Client: The target is large ribosomal subunit protein bL21 from a Patescibacteria bacterium.

Target sequence: MKAVIKTGGKQYLVGENDVLVVDKLPEAEAAKVTFNEVLLTADDEGKTVTLGTPTVAEAKVEAEVVQQFKDDKLRVFKMRRRKRYRKSMGHRQDLTKIKIVSITA

Starting nanobody, numbered sequentially: QVQLVESGGGSVQAGGSLRLSCAASGSIENFLAMAWFRQAPGKGREGVAVILLYPSYRDAVKGRFTISQDNAKNTLYLQMNSLKPEDTAMYYCAAVTLRKAGGDIDAEETYQYWGQGTQVTVSS

This is the structural model for those sequences.
């Protein structure tokens, strides 16, 4: 099962057992996180898709925090972050690696 | 085998309009998301507009650009109004399917299929 979640003002495609990096979450390593802002769900082939209005009711994505870290490499978020990049001169972004445990729809 | 082919680029004076098209060889309904990216000379490629459930835009183009799609024609569009010299760039169409491993829908690394690009040049 696949889903699109919204967290930290960003949208992520996720599937069960996926490991991905998101903007920093407050939870500690090994803690569990539940995402309730699910914008769509789909089977793995995309044949059955449920669209949110704006979210899919009662859909949840559960994840585990794998790592809390800072990115030394500057990857400016180019669709939006030009203003902040010019202003802040910041080079390091707090990031969270998560593993998707389950998607319930 | 999915192929994306952009068209509609060209030269225009500041304040003008262009409409970009991206023709897909397969049904665009099979994509989770489609997007327009752009790359100015000497700069990295940046997202301009993404369509998933609803359109989203980078702040610099909100209110001026409109992304849309026509499933019957398998075509993605970018209507660009009130063009500025800073909009000068090579514009790329991109797409991603549900088979892609998870990622940020706004990041170029998430997109699997890319066109060759169409040049937009806006003169003062």
């Amino acid at each position: 099962m696949k889903a699109v979640i919204k967290t930290g003002g960003k949208q992520y495609l996720v599937g069960e057992n996926d490991v991905l990096v998101v903007d920093k979450l407050p939870e500690a390593e090994a803690a569990k996180v539940t995402f309730n802002e699910v914008l769509l769900t789909a089977d793995d082939e995309g044949k059955t898709v449920t669209l949110g209005t704006p979210t899919v009711a009662e859909a949840k994505v559960e994840a585990e925090v794998v790592q809390q870290f800072k990115d030394d490499k500057l990857r400016v978020f180019k669709m939006r972050r030009r203003k902040r990049y010019r202003k802040s001169m910041g080079h390091r972004q707090d990031l969270t690696k998560i593993k998707i445990v389950s998607i319930t729809a | 085998q999915v192929q994306l082919v952009e068209s509609g680029g060209g030269s225009v004076q500041a304040g003008g309009s262009l409409r970009l098209s991206c023709a897909a060889s397969g049904s665009i309904e099979n994509f989770l998301a489609m997007a327009w990216f752009r790359q100015a000379p000497g700069k990295g490629r940046e997202g301009v507009a993404v369509i998933l459930l609803y359109p989203s835009y980078r702040d610099a183009v909100k209110g001026r650009f409109t992304i849309s799609q026509d499933n019957a024609k398998n075509t993605l569009y970018l209507q660009m109004n009130s063009l500025k010299p800073e909009d000068t760039a090579m514009y790329y169409c991109a797409a991603v399917t549900l088979r892609k491993a998870g990622g940020d829908i706004d990041a170029e690394e998430t997109y699997q299929y890319w066109g060759q690009g169409t040049q937009v040049t806006v003169s003062s």

Consultant: All the structures and binding effects discussed here are computed predictions, not measurements.

Client: Is the nanobody variant L52Y/D59Y/D104L worth synthesizing for tighter binding?

Consultant: No, it is predicted to bind worse, so the starting nanobody remains the parent sequence. There, Leu52 in CDR2 rests against target Val4 and Leu40, Asp104 in CDR3 lies against target Tyr12, and Asp59 has no consistent partner. The variant cannot be placed reliably, so the responsible mutation is unclear.

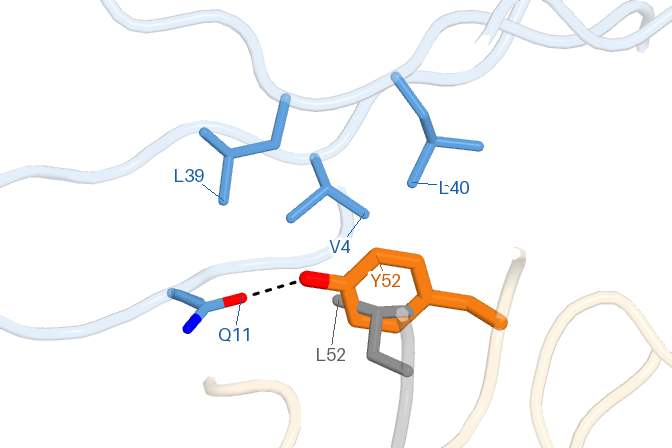
L52Y near target Val4, Gln11, Leu39 and Leu40, with the old side chain gray, the new one orange and target residues blue. Here and below, any dashes link polar atoms that lie close in one sampled model; the text follows the consensus of the predictions, so the two can differ.

Client: Does L98I/K100G undermine what the parent sequence does well?

Consultant: No, it improves predicted binding and becomes the parent sequence. Both CDR3 positions keep their backbone hydrogen bonds to target Lys2, and Ile98 meets target Lys2, Ala42 and Gly46 as leucine did. Binder Ile105 loses its packing against target Leu13. These contacts don't explain the gain, and neither mutation can be credited alone.

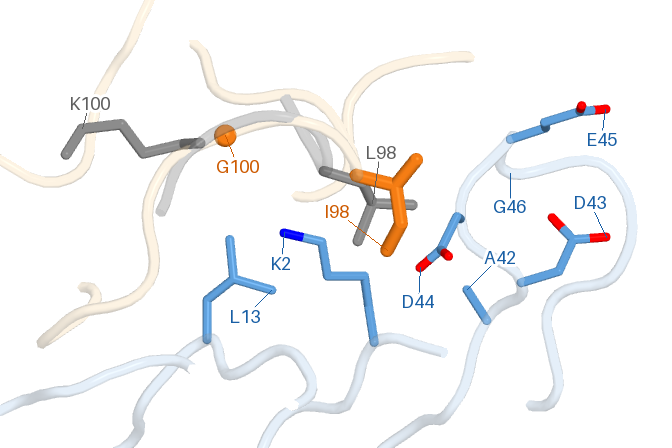
L98I/K100G with target Lys2, Leu13 and Ala42 through Gly46.

Client: Would L53V bind less well than the parent sequence?

Consultant: Yes, less well, according to the prediction. Leu53 in CDR2 reaches target Leu39 and Leu51, whereas valine meets Leu40 instead. Both side chains are hydrophobic, but valine is a carbon shorter, so reach probably matters here.

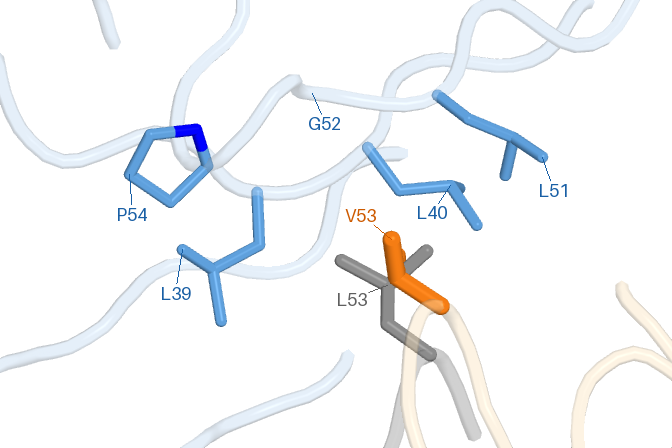
L53V with target Leu39, Leu40 and Leu51.

Client: Is the effect of L52Q on affinity positive, negative, or null?

Consultant: Strongly negative in the prediction, and the design has no dependable binding position. Binder Leu52 sits against target Val4, whose hydrocarbon side chain offers glutamine's amide no hydrogen bond. Putting a polar group there is the likely cost.

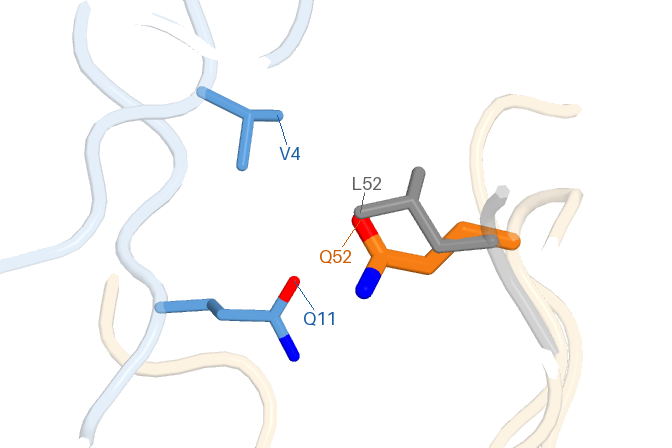
L52Q laid onto the parent sequence's pose, with target Val4 and Gln11.

Client: If I want tighter binding, is G100T worth making?

Consultant: No, it is expected to bind worse. The backbone of binder Gly100 hydrogen-bonds to target Lys2, while threonine only grazes Lys2 and Leu13. Its branched side chain may restrict a loop shape that glycine adopts easily.

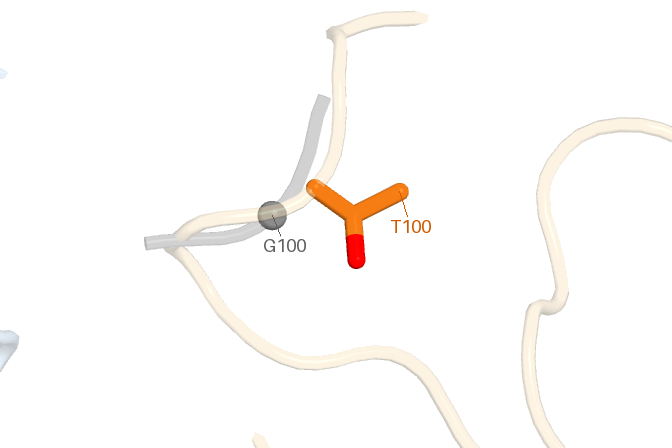
G100T, with no target residue close enough to draw.

Client: Does L52N/G102P undercut the parent sequence?

Consultant: Yes, predicted binding falls sharply, and no reliable complex emerges. Asparagine replaces the binder leucine facing target Val4 with a polar amide. Proline replaces Gly102, which only brushes target Leu13 and Asp18, but it stiffens CDR3 and removes a backbone hydrogen-bond donor. Either mutation could be harmful.

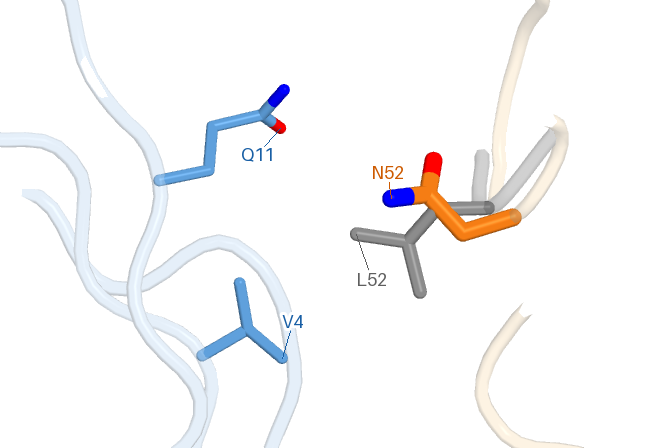
L52N laid onto the parent sequence's pose, with target Val4 and Gln11.

Client: Would G102S weaken binding to the target?

Consultant: No, it is predicted to bind better, and it joins the parent sequence. Where glycine made only glancing contact, binder Ser102 hydrogen-bonds to the backbone of target Gly15 and to Asp18, and also nestles against Asp18. A small hydroxyl side chain, able to donate and accept hydrogen bonds, seems well suited to this polar spot.

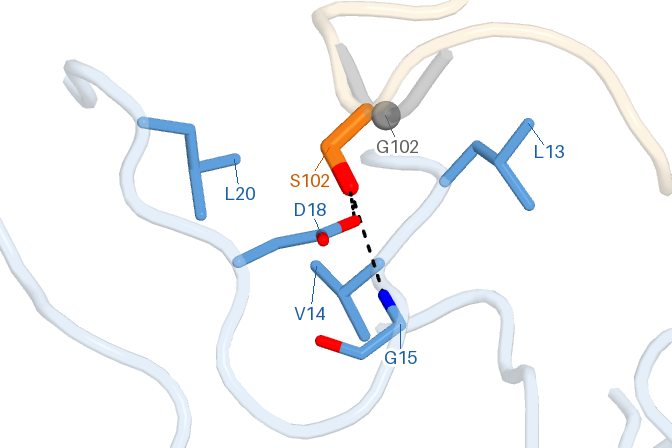
G102S with target Leu13, Val14, Gly15 and Asp18.

Client: Does R99S raise affinity, lower it, or leave it alone?

Consultant: It leaves computed affinity about the same, so the parent sequence stands. Binder Arg99 skims target Lys2, Asp44 and Glu45, and serine skims only Lys2. Binder Ser102 gains a hydrogen bond to the backbone of target Leu13, without net benefit. Arginine's charge apparently adds little beside that acidic loop.

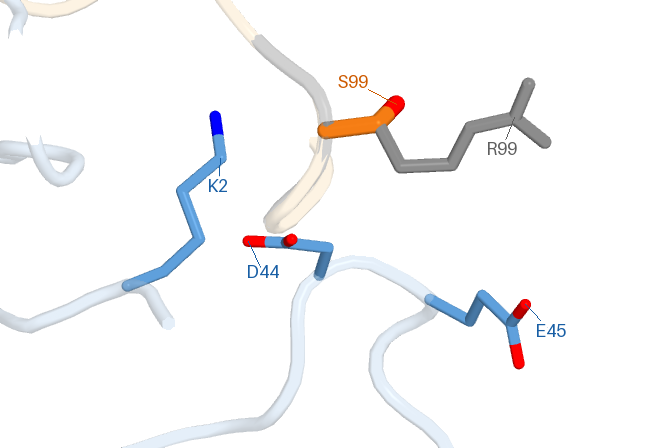
R99S with target Lys2, Asp44 and Glu45.

Client: Is S56L/S102H/G103R worth synthesizing as a tighter binder?

Consultant: No, it is predicted to bind far worse, with no trustworthy placement. In the parent sequence, Ser56 is only just in reach of target Gln11, but Ser102 bonds to target Gly15 and Asp18, and Gly103 pairs backbone to backbone with target Leu13. Bulky residues may crowd that close CDR3 approach, though the three effects can't be separated.

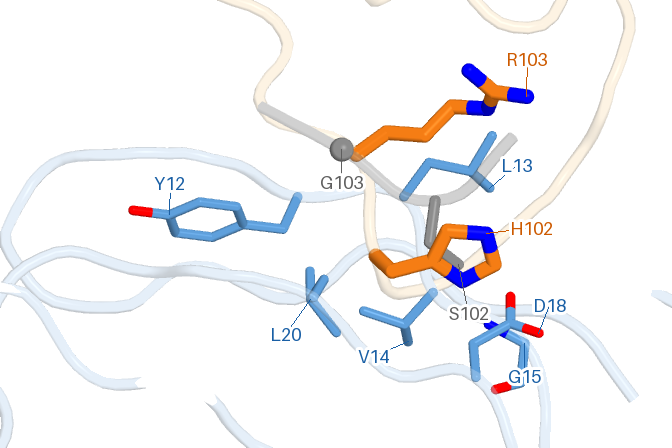
S102H/G103R laid onto the parent sequence's pose, with target Tyr12 through Gly15 and Asp18.

Client: Does L32I/R99Y erode the parent sequence's strengths?

Consultant: Yes, modelled binding is worse. Leu32 in CDR1 covers target Val4, Leu13 and Leu40, and isoleucine misses Val4. Tyr99 merely grazes target Asp44 and Glu45. Binder Leu53 also trades target Leu39 for Pro54, and binder Ile98 trades Ala42 for Asp44 and Glu45. Poorer hydrophobic packing is a plausible cause, but neither mutation is isolated.

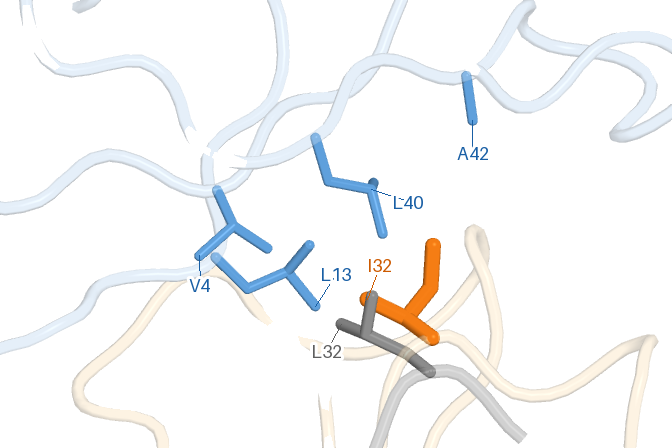
L32I with target Val4, Leu13, Leu40 and Ala42.

Client: Would L32D bind less well than the parent sequence?

Consultant: Yes, far less well in the prediction, and its position on the target becomes uncertain. Binder Leu32 fits among target Val4, Leu13 and Leu40. Aspartate would probably have to shed water from its charge there, with no compensation from those nonpolar side chains.

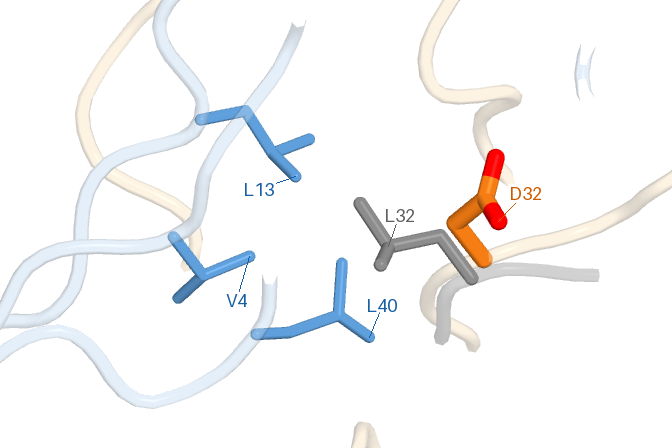
L32D with target Val4, Leu13 and Leu40.

Client: Is the effect of L52I/I98L/D104K positive, negative, or null?

Consultant: The predicted effect is strongly negative, with no settled binding arrangement. Binder Asp104 forms a salt bridge with target Lys10 and lies against Tyr12, so lysine could turn attraction into repulsion. The other mutations change side-chain branching beside target Val4 and Ala42, however, so charge reversal may not be the cause.

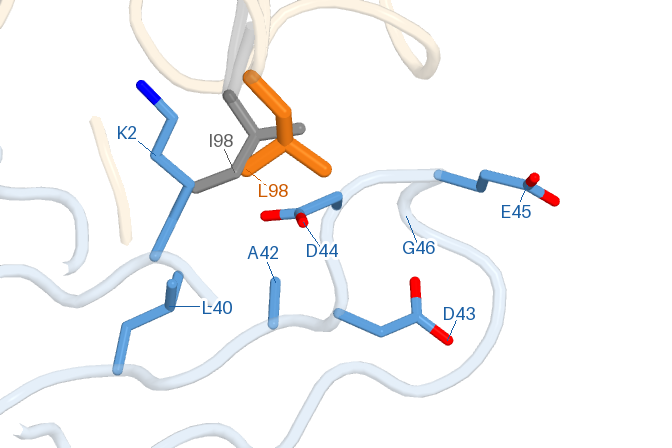
I98L with target Lys2, Leu40 and Ala42 through Gly46.

Client: Would Y54R be worth making to tighten binding?

Consultant: Probably not; predicted binding looks unchanged, and the parent sequence stays. Tyr54 in CDR2 hardly reaches target Pro54, and arginine finds no lasting contact. The position appears peripheral.

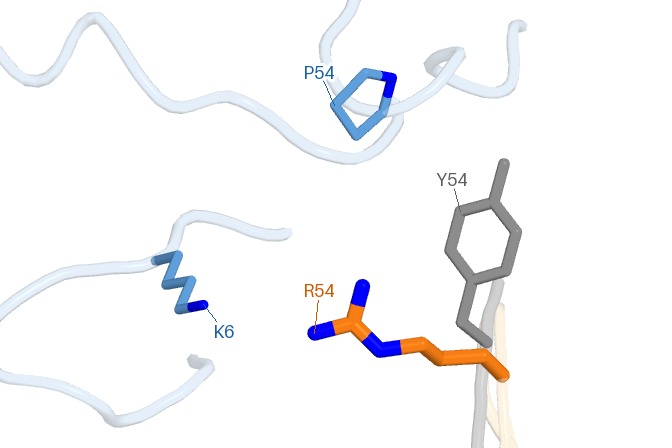
Y54R with target Lys6 and Pro54.

Client: Does L52S/G100S undermine the parent sequence?

Consultant: Yes, severely, as modelled. Binder Ser100 keeps the backbone bond to target Lys2, while Ser52 exchanges packing against target Val4 for a hydrogen bond to Gln11. Binder Leu32 loses target Val4 and Leu13, Leu53 moves from target Leu39 to Pro54, and Ile98 picks up target Asp44. The new contacts seem a poor trade for the hydrophobic ones lost, though either mutation may contribute.

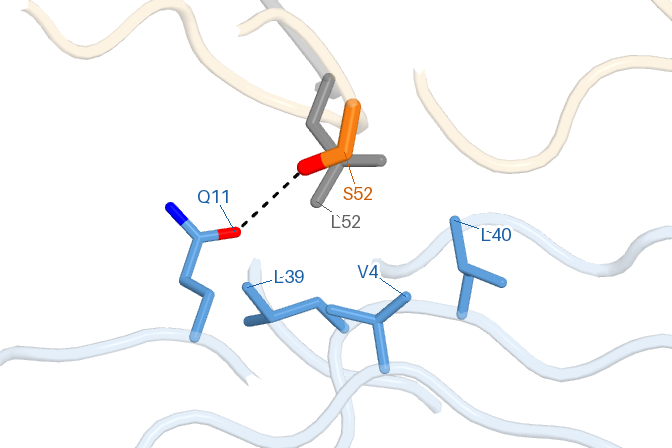
L52S with target Val4, Gln11, Leu39 and Leu40.

Client: Would I98L/I105L bind more weakly?

Consultant: No, it is expected to bind about as well, and the parent sequence is unchanged. Binder Leu98 keeps target Ala42 and the backbone bond to Lys2 but stops packing against Lys2. Binder Leu105 keeps its contacts with target Gln11 and swaps Tyr12 for Val4. Ser102 gains a bond to target Leu13's backbone, while Leu53 loses target Leu39. These small exchanges may cancel out.

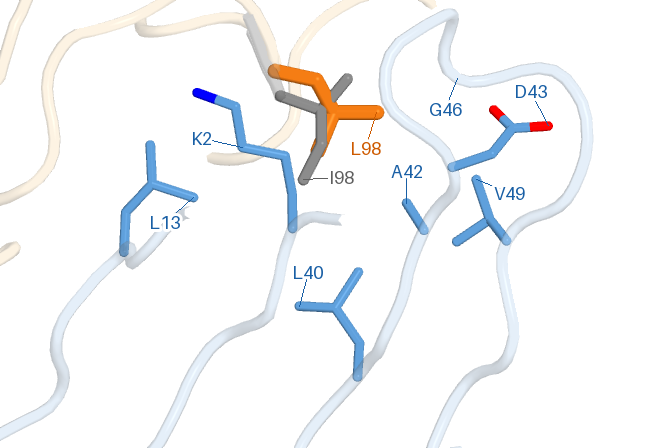
I98L with target Lys2, Leu13, Ala42 and Gly46.

Client: Which way does T110V move affinity, if at all?

Consultant: The computed effect is essentially null, so it isn't carried forward. Neither side chain at this CDR3 position engages the target consistently. Binder Gly100 loses its backbone bond to target Lys2 at no evident cost, suggesting that bond is dispensable.

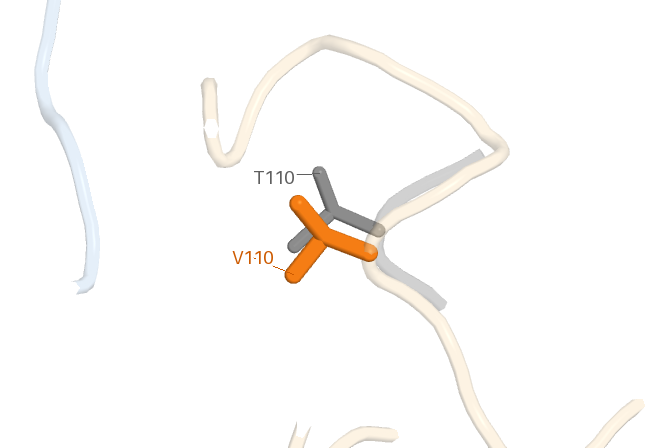
T110V, with no target residue close enough to draw.

Client: Is L52F/D104N/I105L worth synthesizing if my goal is tighter binding?

Consultant: Yes, likely worth it: predicted binding improves, and this becomes the parent sequence. Binder Phe52 spans target Val4, Gln11, Leu39 and Leu40, where leucine met only Val4. Asn104 stays against target Tyr12 but gives up the Lys10 salt bridge, and Leu105 keeps its Gln11 contacts while losing Tyr12. The ring plausibly fills the hydrophobic patch better, but the gain belongs to all three mutations together.

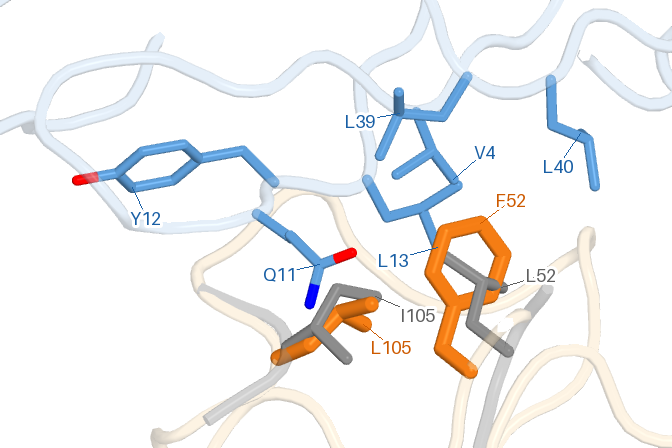
L52F/I105L with target Val4, Gln11, Tyr12, Leu13, Leu39 and Leu40.

Client: Does Y54N/R99N undermine that parent sequence?

Consultant: No, it keeps pace in the prediction, but isn't adopted. Binder position 54 has no regular partner before or after. Arg99's hydrogen bond to the backbone of target Glu45 gives way to faint contact with Lys2 and Asp44, and binder Ile98 and Gly100 lose their backbone bonds to Lys2. Those bonds appear to contribute little.

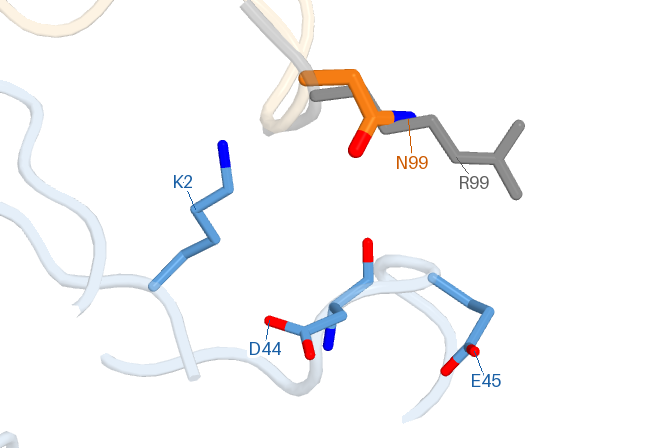
R99N with target Lys2, Asp44 and Glu45.

Client: Would S56T/T110V bind less well?

Consultant: No, predicted binding is about equal, so the parent sequence stands. Binder Thr56 brushes target Gln11 just as serine does, and position 110 still lacks a stable contact. Neither mutation appears to alter much at the interface.

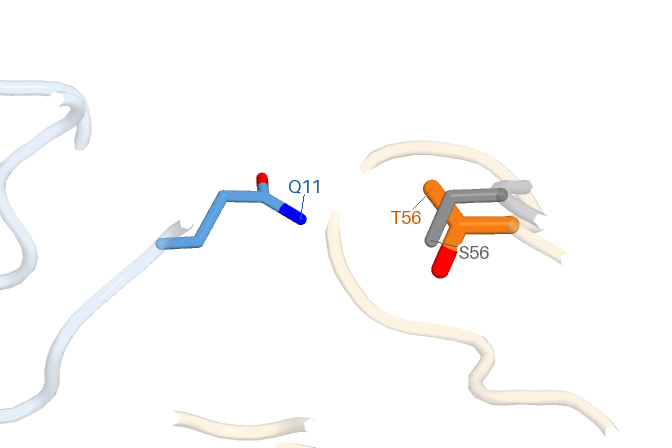
S56T with target Gln11.

Client: Which design is best overall?

Consultant: The one carrying L52F/L98I/K100G/G102S/D104N/I105L. It is predicted to bind far better than the starting nanobody, with moderate confidence in the modelled interface.

Its sequence is: QVQLVESGGGSVQAGGSLRLSCAASGSIENFLAMAWFRQAPGKGREGVAVIFLYPSYRDAVKGRFTISQDNAKNTLYLQMNSLKPEDTAMYYCAAVTIRGASGNLDAEETYQYWGQGTQVTVSS

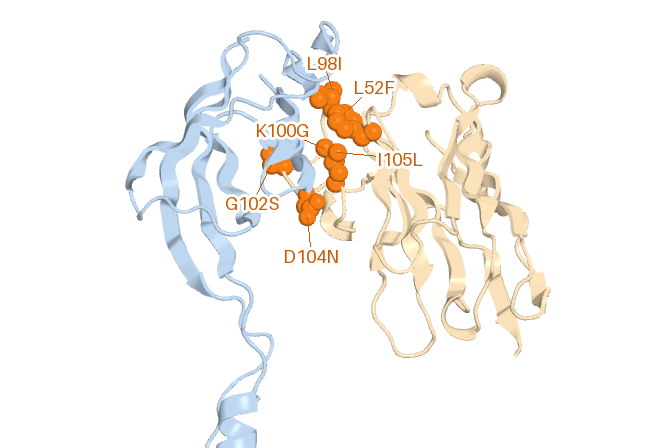
The whole final complex, with the target pale blue, the binder pale orange and side chains that differ from the start as orange spheres.

Client: What does this target want from a binder?

Consultant: The predictions favor hydrophobic cover over the target's strand residues Val4, Leu13, Leu39 and Leu40, supplied by binder Leu32, Phe52 and Leu53. Shape seems to count too, since valine at 53 falls short, and designs with Ile32, Ile52 or Tyr52 fare worse, albeit alongside other mutations.

In CDR3, they favor a small hydrogen-bonding serine at 102 facing target Gly15 and Asp18, with Gly103 and Leu105 pairing with the backbone of target Leu13 and Gln11. Binder Asn104 rests against target Tyr12 without needing a salt bridge, an aliphatic residue at 98 meets target Ala42, and glycine suits 100. Binder positions 54, 56, 99 and 110 tolerate some variation.

They argue against charge at binder position 32, polar replacements at 52 and threonine at 100. More tentatively, because the mutations come in combinations, they disfavor proline at 102, bulk at 102 and 103, and a positive charge at 104.